# Substitutions in a nanobody designed against a Rhabditida PID domain-containing protein

The target was a PID domain-containing protein from Rhabditida, possibly represented by a single domain.

Target sequence: MVLPLCRCRVLYIGSSVPTITKDGLQGIQQPLRERYPVEDTPETRGIDSWLSVWSNGILLEYIEGDKKSETAFFPINTLHYCAAVRYVNVTGYAVEGGGERFLPLDSPFANIPDSPHPPIFAAIMRRTTGVKVLECHGFICTNNKAANALVRCCFHAYADSIYLKMDEKVPGLKAIKEGSTGERSPASPQSEENNSVEGDDHVDRAPKGQCEQEK

Starting nanobody (VHH) sequence: QVQLVESGGGLVQPGGSLRLSCAASGFAASGLRALIMGWFRQAPGQGLEAVAAIIVIGGSTYYADSVKGRFTISRDNSKNTLYLQMNSLRAEDTAVYYCAAIAVPIENIRKRSDYWGQGTLVTVSS

Predicted complex (target, then binder):
């Protein structure tokens, strides 16, 4: 039995290219502002999906419709940044002129009681087909625990990918890679890991994740 | 600013035990997140050999086949200290042992930095 690091039910709100800056928390602001339906309920504007994190990347499986071919896979080596954030409507807090409106969930301003805004997992990833620009993807999560788990699992998977490449950077490490029997998380069956940036999006799977969501 | 300082090396008889420590500092102050920490060793006249590694987030551990079952890597998150418990030591474990870390900036995980300690000598002999 093969399990992902985590699997969460999410509403996928699409992606946008960062046009002002591509770095970190500031890099997700304009893309999320373009995709997040502040005035509409998030449940009616996103695509109901499963999002899972594997040792080799992130798998998005659309639930709407009945087509198994409707998946997307994002290799972990394309990940540049990810965060768990929430839209914050704070008057006088750089909101009126633009500025950071999606704050990390560990910010006290992101956890004001009775906020109508759900937590969002955001990820900046390089496109693997066509023009290889960075895109910020947004995923509305049910709760803070799910969004935080997605971030933790992405860092875990990214660290695994670095571990597998260590013999290329430090002399003498080839032996640990060839002789290692470590407790690594299983790779997604939908992806081939190579030096090419052309992704493979055509793999079926039905994993059970470590996190659950309610609509 | 980032420092890794090993301690605990020394002379030990075959079959004995040693515990190595690696005190890590400066990552948070430098805007860095440590992803992987590990132990490497270099015996006289030989290349660098990876011994054990731990994924900081999640805690997954990895061991070279030559030490599996005898060595245990662990980390104390509250003290930011990495340990290597070495049991059932053999003469072929004699080496300089190095603590290492791979870290990334919080804002851009693509800008990896590698850090190494100065090493601590372990000698296993009668």
């Amino acid at each position: 039995m093969v399990l992902p690091l985590c699997r969460c039910r999410v509403l996928y709100i699409g992606s946008s290219v960062p046009t002002i800056t591509k770095d970190g928390l500031q890099g997700i602001q304009q893309p999320l502002r373009e995709r997040y339906p502040v005035e509409d309920t998030p449940e009616t504007r996103g695509i109901d999906s499963w999002l899972s994190v594997w040792s080799n990347g992130i798998l998005l499986e659309y639930i709407e419709g009945d087509k198994k071919s409707e998946t997307a896979f994002f290799p972990i080596n394309t990940l540049h940044y990810c965060a768990a954030v929430r839209y914050v409507n704070v008057t006088g807090y750089a909101v009126e002129g633009g500025g950071e409106r999606f704050l990390p969930l560990d910010s006290p301003f992101a956890n004001i009681p009775d906020s109508p805004h759900p937590p969002i997992f955001a990820a900046i990833m390089r496109r693997t087909t066509g023009v290889k620009v960075l895109e910020c993807h947004g995923f509305i999560c049910t709760n803070n625990k799910a969004a935080n788990a997605l971030v933790r699992c992405c860092f875990h998977a990214y660290a695994d990918s670095i571990y597998l490449k260590m013999d290329e950077k430090v002399p003498g490490l080839k032996a640990i890679k060839e002789g290692s029997t470590g407790e690594r998380s299983p790779a997604s069956p939908q992806s081939e890991e190579n030096n090419s940036v052309e992704g493979d999006d055509h793999v079926d799977r039905a994993p059970k994740g470590q996190c659950e969501q309610e609509k | 600013q980032v420092q890794l300082v090993e301690s605990g090396g020394g002379l030990v008889q075959p079959g004995g035990s040693l515990r190595l420590s690696c005190a890590a500092s400066g990552f948070a102050a430098s805007g860095l997140r440590a992803l992987i920490m590990g132990w490497f060793r270099q015996a006289p006249g030989q290349g660098l050999e990876a011994v054990a590694a731990i994924i900081v987030i999640g805690g997954s551990t990895y061991y070279a086949d030559s030490v599996k079952g005898r060595f245990t890597i662990s980390r104390d998150n509250s003290k930011n200290t990495l340990y290597l418990q070495m049991n059932s030591l053999r003469a072929e474990d004699t080496a300089v042992y190095y603590c290492a870390a791979i870290a990334v900036p919080i804002e851009n995980i693509r800008k990896r930095s590698d850090y190494w300690g100065q090493g601590t000598l372990v000698t296993v002999s009668s």

All structures and effects on binding were computed rather than measured, and are at best reasonable estimates.

## Variant 1: p.Ala53Tyr/p.Arg110Met

The p.Ala53Tyr/p.Arg110Met pair was predicted to make the nanobody a far looser binder than the starting design, which remained the parent sequence. Binder Ala53 in CDR2 had only grazed target Tyr163, whereas binder Arg110 in CDR3 had hydrogen-bonded to the backbone of target Asn77 and rested against target His80. The variant could not be placed reliably on the target. A methionine side chain cannot donate that hydrogen bond, and tyrosine may have been too bulky at position 53, but the two effects were not separated.

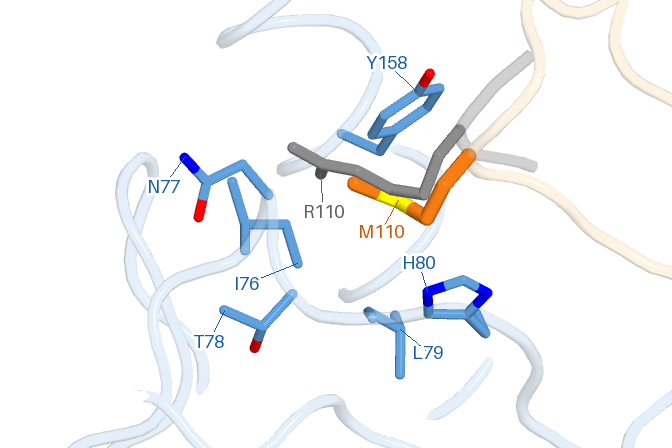
Binder p.Arg110Met near target Asn77, Leu79 and His80, with the old side chain in gray, the new one in orange and target residues in blue. In every panel, a dashed line is a polar contact in that particular model; a bond that most other predictions lack is treated as absent in the text.

## Variant 2: p.Glu107Leu

With p.Glu107Leu, the target was expected to be held far more weakly, and the parent sequence was kept. Binder Glu107 in CDR3 had lain against a target loop, forming a main-chain hydrogen bond with its Gly24 and another bond to the backbone of its Leu25. No dependable binding mode emerged with leucine. Because leucine retains the main-chain groups, the result suggested that this loop needed the polar glutamate side chain as well.

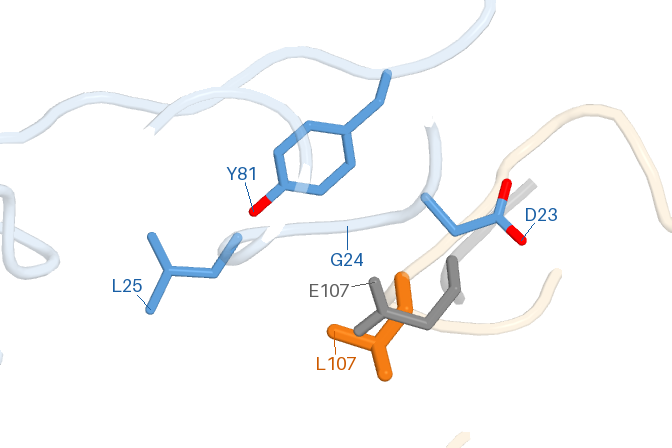
Binder p.Glu107Leu with target Asp23, Gly24, Leu25 and Tyr81.

## Variant 3: p.Glu107Phe/p.Arg112Phe

As a result of p.Glu107Phe/p.Arg112Phe, much of the predicted affinity was lost, and neither substitution was retained. In the parent sequence, binder Glu107 had engaged target Gly24 and Leu25, and binder Arg112 had leaned on target Ile162 and Lys169. The variant's position was too uncertain to assign new contacts. Phenylalanine, like leucine, offers no side-chain acceptor for a backbone amide, so the change at 107 may have been sufficient, although a cost at 112 could not be excluded.

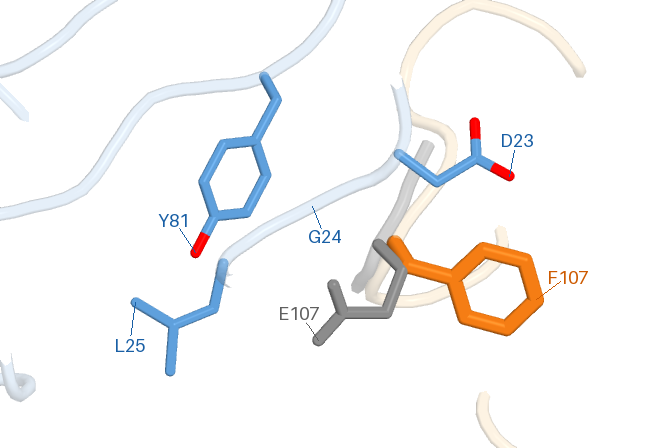
Binder p.Glu107Phe, laid onto the parent's pose, with target Asp23, Gly24, Leu25 and Tyr81.

## Variant 4: p.Arg110Gln/p.Ser113His

The p.Arg110Gln/p.Ser113His pair was expected to improve binding, and this variant became the parent sequence. Binder Gln110 preserved arginine's contacts with the target's Asn77 backbone and His80. It also hydrogen-bonded to the backbone of target Leu79 and settled against that residue and target Tyr158. The nanobody shifted, and its Arg112 drew back from target Ile162.

Neither serine nor histidine at binder position 113 touched the target consistently. Glutamine, whose amide can both donate and accept hydrogen bonds along an exposed backbone, was therefore the likelier source of the gain, although it was not tested alone.

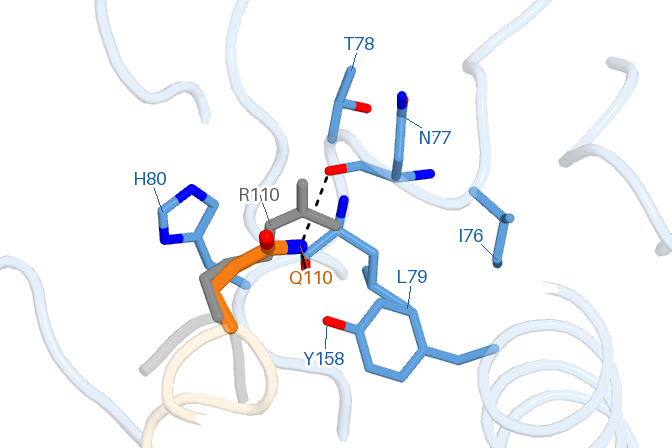
Binder p.Arg110Gln with target Asn77, Leu79, His80 and Tyr158.

## Variant 5: p.Ile102Leu

The computed verdict on p.Ile102Leu was greatly reduced binding, so isoleucine stayed. Binder Ile102 in CDR3 had contacted both Ile162 and Met166 on a target helix, whereas leucine reached only Ile162. In the shifted complex, binder Arg33 met target Val197 and binder Phe40 met target Ile176, evidently without compensating. As the two side chains are equal in size and similarly hydrophobic, the position of the branch appeared to govern the fit.

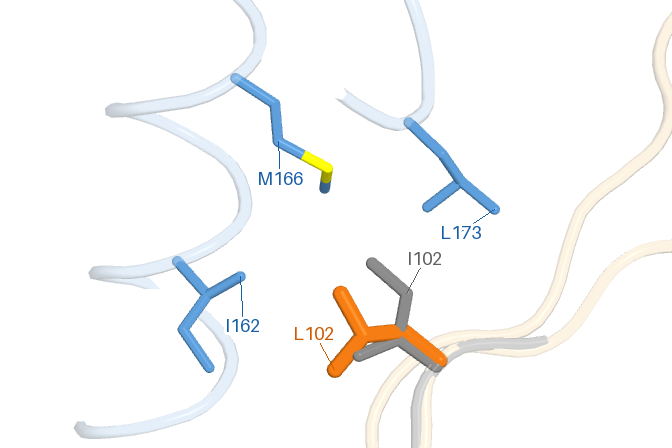
Binder p.Ile102Leu, with the parent laid onto the variant's pose, beside target Ile162, Met166 and Leu173.

## Variant 6: p.Ile109Ser

The p.Ile109Ser substitution was modelled as giving a much looser binder than the parent sequence and was discarded. Binder Ile109 in CDR3 had nestled among target Leu79, His80, Phe155 and Tyr158, while its main chain hydrogen-bonded to the His80 backbone and to Tyr158. The serine variant had no well-defined placement. A small polar side chain probably left this largely hydrophobic site unfilled and may no longer have held the main chain in position.

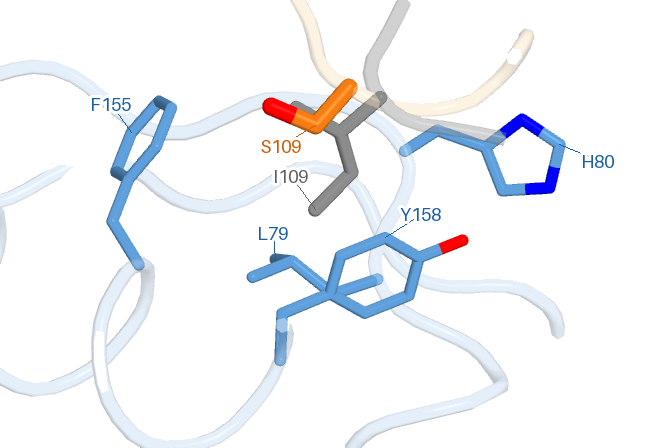
Binder p.Ile109Ser, laid onto the parent's pose, among target Leu79, His80, Phe155 and Tyr158.

## Variant 7: p.Phe27Ala/p.Arg112His

Had p.Phe27Ala/p.Arg112His been adopted, the target would have been held far more weakly, according to the prediction, so the parent sequence stood. Binder position 27 in CDR1 made no lasting target contact with either side chain. Binder His112 lay against target Ile162, where arginine had only brushed target Ile162 and Val170, but the nanobody moved and its Ile102 lost contact with Ile162. Histidine may have displaced a more useful contact, or removing Phe27 may have deprived CDR1 of internal support.

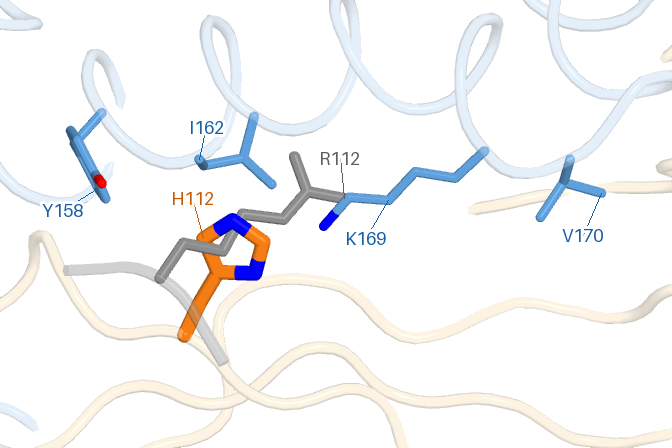
Binder p.Arg112His with target Tyr158, Ile162, Lys169 and Val170.

## Variant 8: p.Leu35Asp/p.Ile55Asn

Following p.Leu35Asp/p.Ile55Asn, computed affinity was lost, and the pair was not carried forward. Binder Leu35 in CDR1 had covered target Tyr158 and Ala159, whereas aspartate sat against target Ala159 and Ile162. In CDR2, binder position 55 traded contact with target Tyr163 for hydrogen bonds to target Asp160 and the target His156 backbone.

As the complex rearranged, binder Ala53 reached target Tyr163 and binder Tyr62 bonded to target Asp160, but binder Ile109 parted from target Phe155. The cost of placing a carboxylate on a nonpolar helix face plausibly outweighed the new hydrogen bonds.

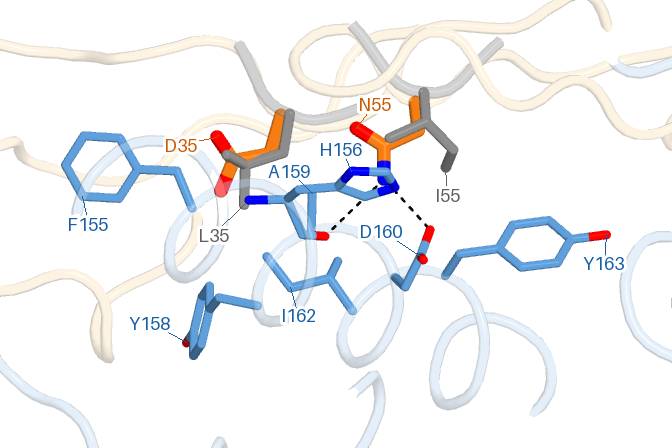
Binder p.Leu35Asp/p.Ile55Asn with target His156, Tyr158, Ala159, Asp160, Ile162 and Tyr163.

## Variant 9: p.Ile36Gln/p.Gly58Leu

The p.Ile36Gln/p.Gly58Leu pair was expected to leave binding about as it was, and the parent sequence was retained. Binder Ile36 had made nonpolar contacts with target Ala159, Ile162 and Tyr163, while glutamine hydrogen-bonded to the backbone of the first two. Binder Leu58 rested on target His156, which glycine had scarcely reached.

A shift brought binder Phe40 onto target Leu164 and binder Ile55 onto target His156 and Ala159. It also separated binder Ala50 from target Leu173 and binder Tyr62 from target Tyr163, and broke the bond from binder Glu107 to target Leu25. Gains and losses apparently cancelled.

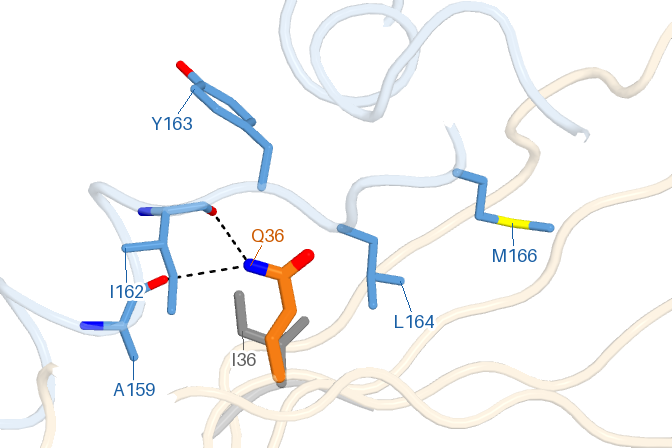
Binder p.Ile36Gln with target Ala159, Ile162 and Tyr163.

## Variant 10: p.Tyr62Arg

For p.Tyr62Arg, the predicted verdict was reduced binding, and tyrosine was kept. Binder Tyr62 in CDR2 had lain against target Tyr163. Arginine maintained that contact, bonded to the same residue's backbone and formed a salt bridge with target Asp167. The accompanying shift set binder Ala53 against target Tyr163 and binder Ile55 against target Asp160. These added contacts did not explain the decline, although exposed salt bridges often repay little of the cost of desolvating and ordering a flexible side chain.

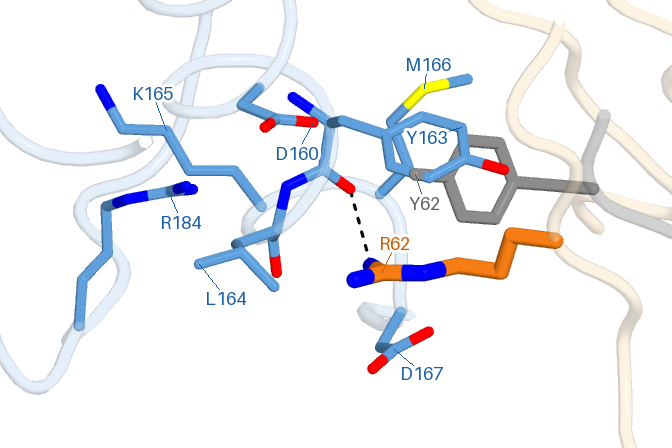
Binder p.Tyr62Arg with target Asp160, Tyr163 and Asp167.

## Variant 11: p.Arg33Phe/p.Ser60Thr

The p.Arg33Phe/p.Ser60Thr pair was predicted to yield a tighter binder than the parent sequence, which it replaced. Binder position 33 in CDR1 contacted target Phe155 both before and after. Binder Thr60 in CDR2 lightly touched target His156 and Glu183, where serine had made no stable contact. An aromatic ring may have suited Phe155 better than a flexible, charged chain did, but the contacts changed little and neither substitution was isolated.

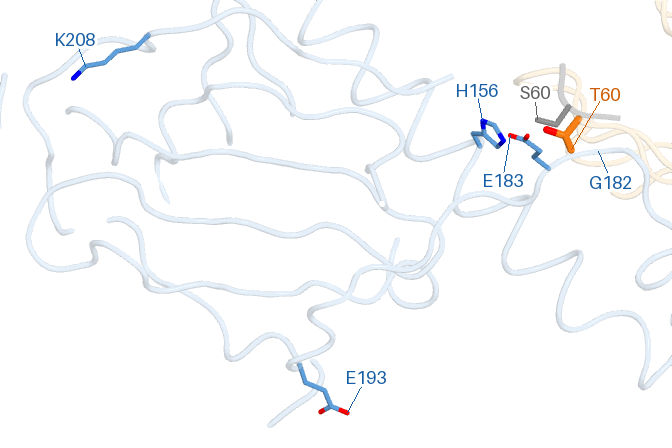
Binder p.Ser60Thr with target His156, Gly182 and Glu183.

## Variant 12: p.Ile57Val/p.Gln110Leu

With p.Ile57Val/p.Gln110Leu in place, the modelled hold on the target was far weaker, and both were dropped. Binder Ile57 in CDR2 had spanned target Arg152, Phe155 and His156, and binder Gln110 had bonded to the backbone of target Asn77 and Leu79. No trustworthy complex was obtained. Leucine at 110, like methionine earlier, removed side-chain hydrogen bonding, which pointed to a need for polarity there. The shorter valine at 57 could also have contributed.

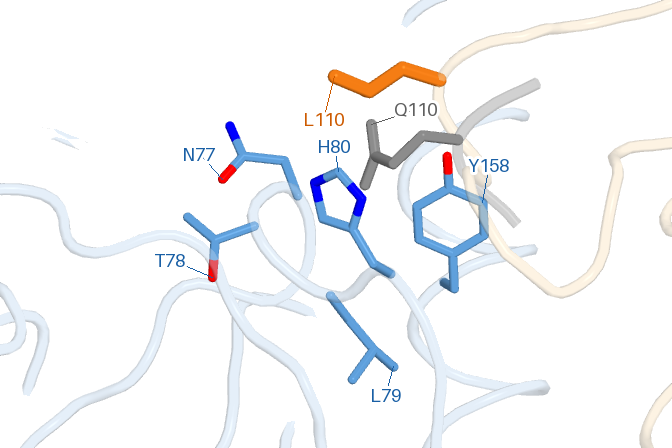
Binder p.Gln110Leu, laid onto the parent's pose, with target Asn77, Leu79 and His80.

## Variant 13: p.Thr60Arg/p.Ile109His

As a consequence of p.Thr60Arg/p.Ile109His, predicted affinity fell sharply, and the parent sequence was unchanged. Binder Thr60 had been peripheral, whereas binder Ile109 had filled the site lined by target Leu79, His80, Phe155 and Tyr158. The variant's orientation remained unresolved. Together with the serine result, this suggested that the site disfavored polar residues whether small or large, though arginine at 60 may have added a penalty.

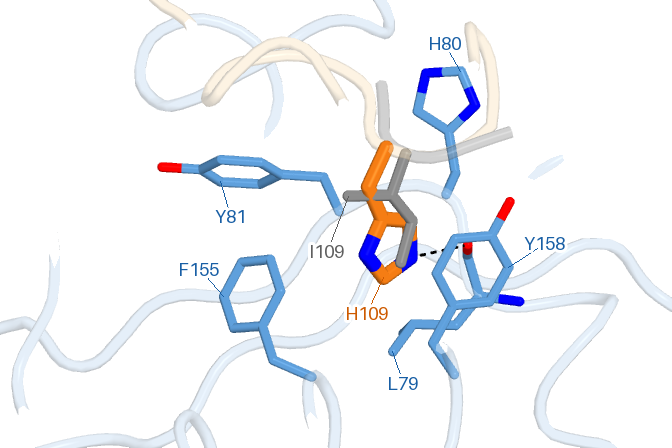
Binder p.Ile109His with target Leu79, His80, Phe155 and Tyr158.

## Variant 14: p.Ile55Asn

On its own, p.Ile55Asn was expected to improve binding, and it entered the parent sequence. Binder Asn55 again exchanged isoleucine's contact with target Tyr163 for hydrogen bonds to target Asp160 and the target His156 backbone. Binder Ala53 now met target Tyr163 and binder Phe40 met target Met166, while binder Ile36 lost target Ile162. A short amide seemed well matched to this polar patch of the helix. The result also implicated p.Leu35Asp in the loss seen with variant 8, although the parent sequences differed.

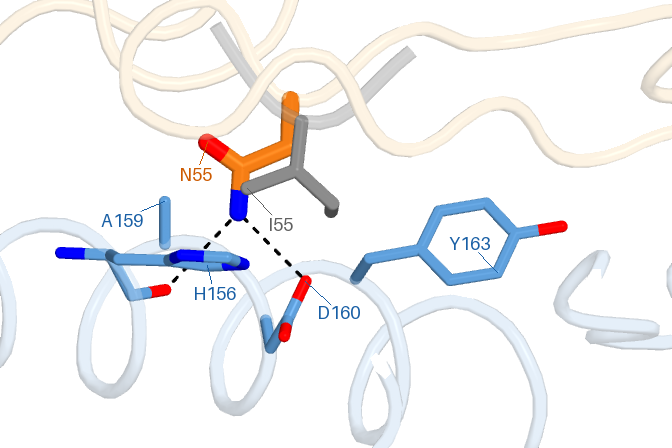
Binder p.Ile55Asn with target His156, Ala159, Asp160 and Tyr163.

## Variant 15: p.Ile106Val

The computed verdict on p.Ile106Val was essentially unchanged binding, and it was not adopted. Both side chains at this binder CDR3 position merely skimmed target Tyr81, which probably explained the tolerance. The nanobody shifted and its Lys111 formed a salt bridge with target Asp23, without evident net benefit.

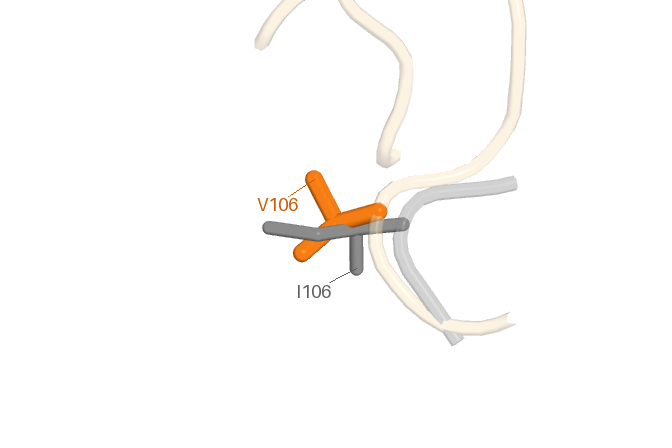
Binder p.Ile106Val, with no target residue close enough to be drawn.

## Variant 16: p.Pro105Ser/p.Arg112Ile

The p.Pro105Ser/p.Arg112Ile pair was predicted to produce a looser binder than the parent sequence and was set aside. Binder position 105 had no persistent target contact in either form. Binder Ile112 pressed against target Ile162, where arginine had only grazed target Ile162 and Met166, and a shift again paired binder Lys111 with target Asp23. The contacts did not account for the loss; removing proline may have made CDR3 more flexible.

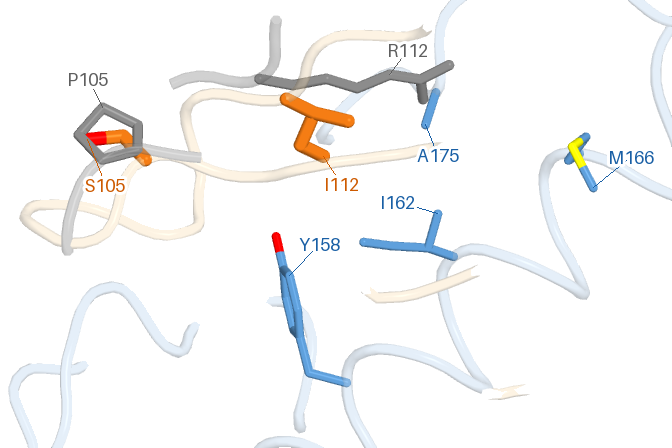
Binder p.Pro105Ser/p.Arg112Ile with target Tyr158, Ile162, Met166 and Ala175.

## Final design: p.Arg33Phe/p.Ile55Asn/p.Ser60Thr/p.Arg110Gln/p.Ser113His

Variant 14, which also carried the substitutions of variants 4 and 11, was the best overall. It was predicted to bind far better than the starting design, and its interface was modelled with confidence.

Final sequence: QVQLVESGGGLVQPGGSLRLSCAASGFAASGLFALIMGWFRQAPGQGLEAVAAINVIGGTTYYADSVKGRFTISRDNSKNTLYLQMNSLRAEDTAVYYCAAIAVPIENIQKRHDYWGQGTLVTVSS

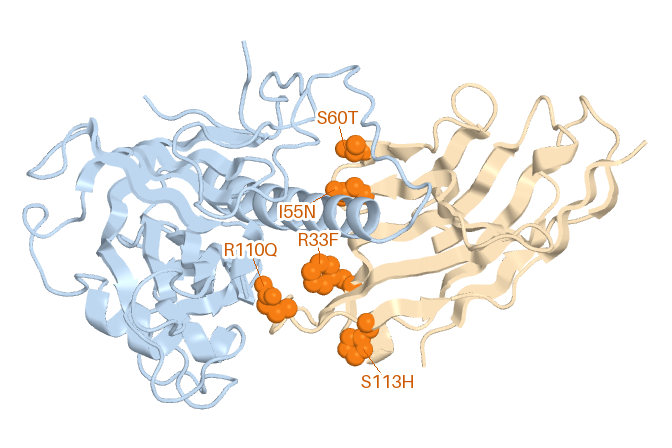
The final complex, with the target in pale blue, the binder in pale orange and side chains that differ from the start as orange spheres.

## What the predictions favored

In the binder's CDR3, the predictions favored isoleucine at 109, between target Leu79, His80, Phe155 and Tyr158, and at 102, against target Ile162 and Met166. They also favored polar side chains facing exposed target backbone: binder Glu107 at target Gly24 and Leu25, and binder Gln110 at target Asn77 and Leu79. Single substitutions supported the preferences at 102, 107 and 109, while that at 110 rested on paired changes.

Along the target helix, the preferred binder matched the local chemistry, with nonpolar Phe33, Leu35 and Ile57 facing target Phe155, Tyr158 and Ala159, aromatic Tyr62 beside target Tyr163, and the Asn55 amide bonded to target His156 and Asp160. The binder tolerated valine at 106, and glutamine at 36 together with leucine at 58.

The predictions disfavored hydrophobic replacements at binder positions 107 and 110, polar ones at 109, leucine at 102, arginine at 62 and probably aspartate at 35. Replacing binder Arg112 always accompanied a loss, though it was never tested alone. Additional salt bridges did not bring better predicted binding.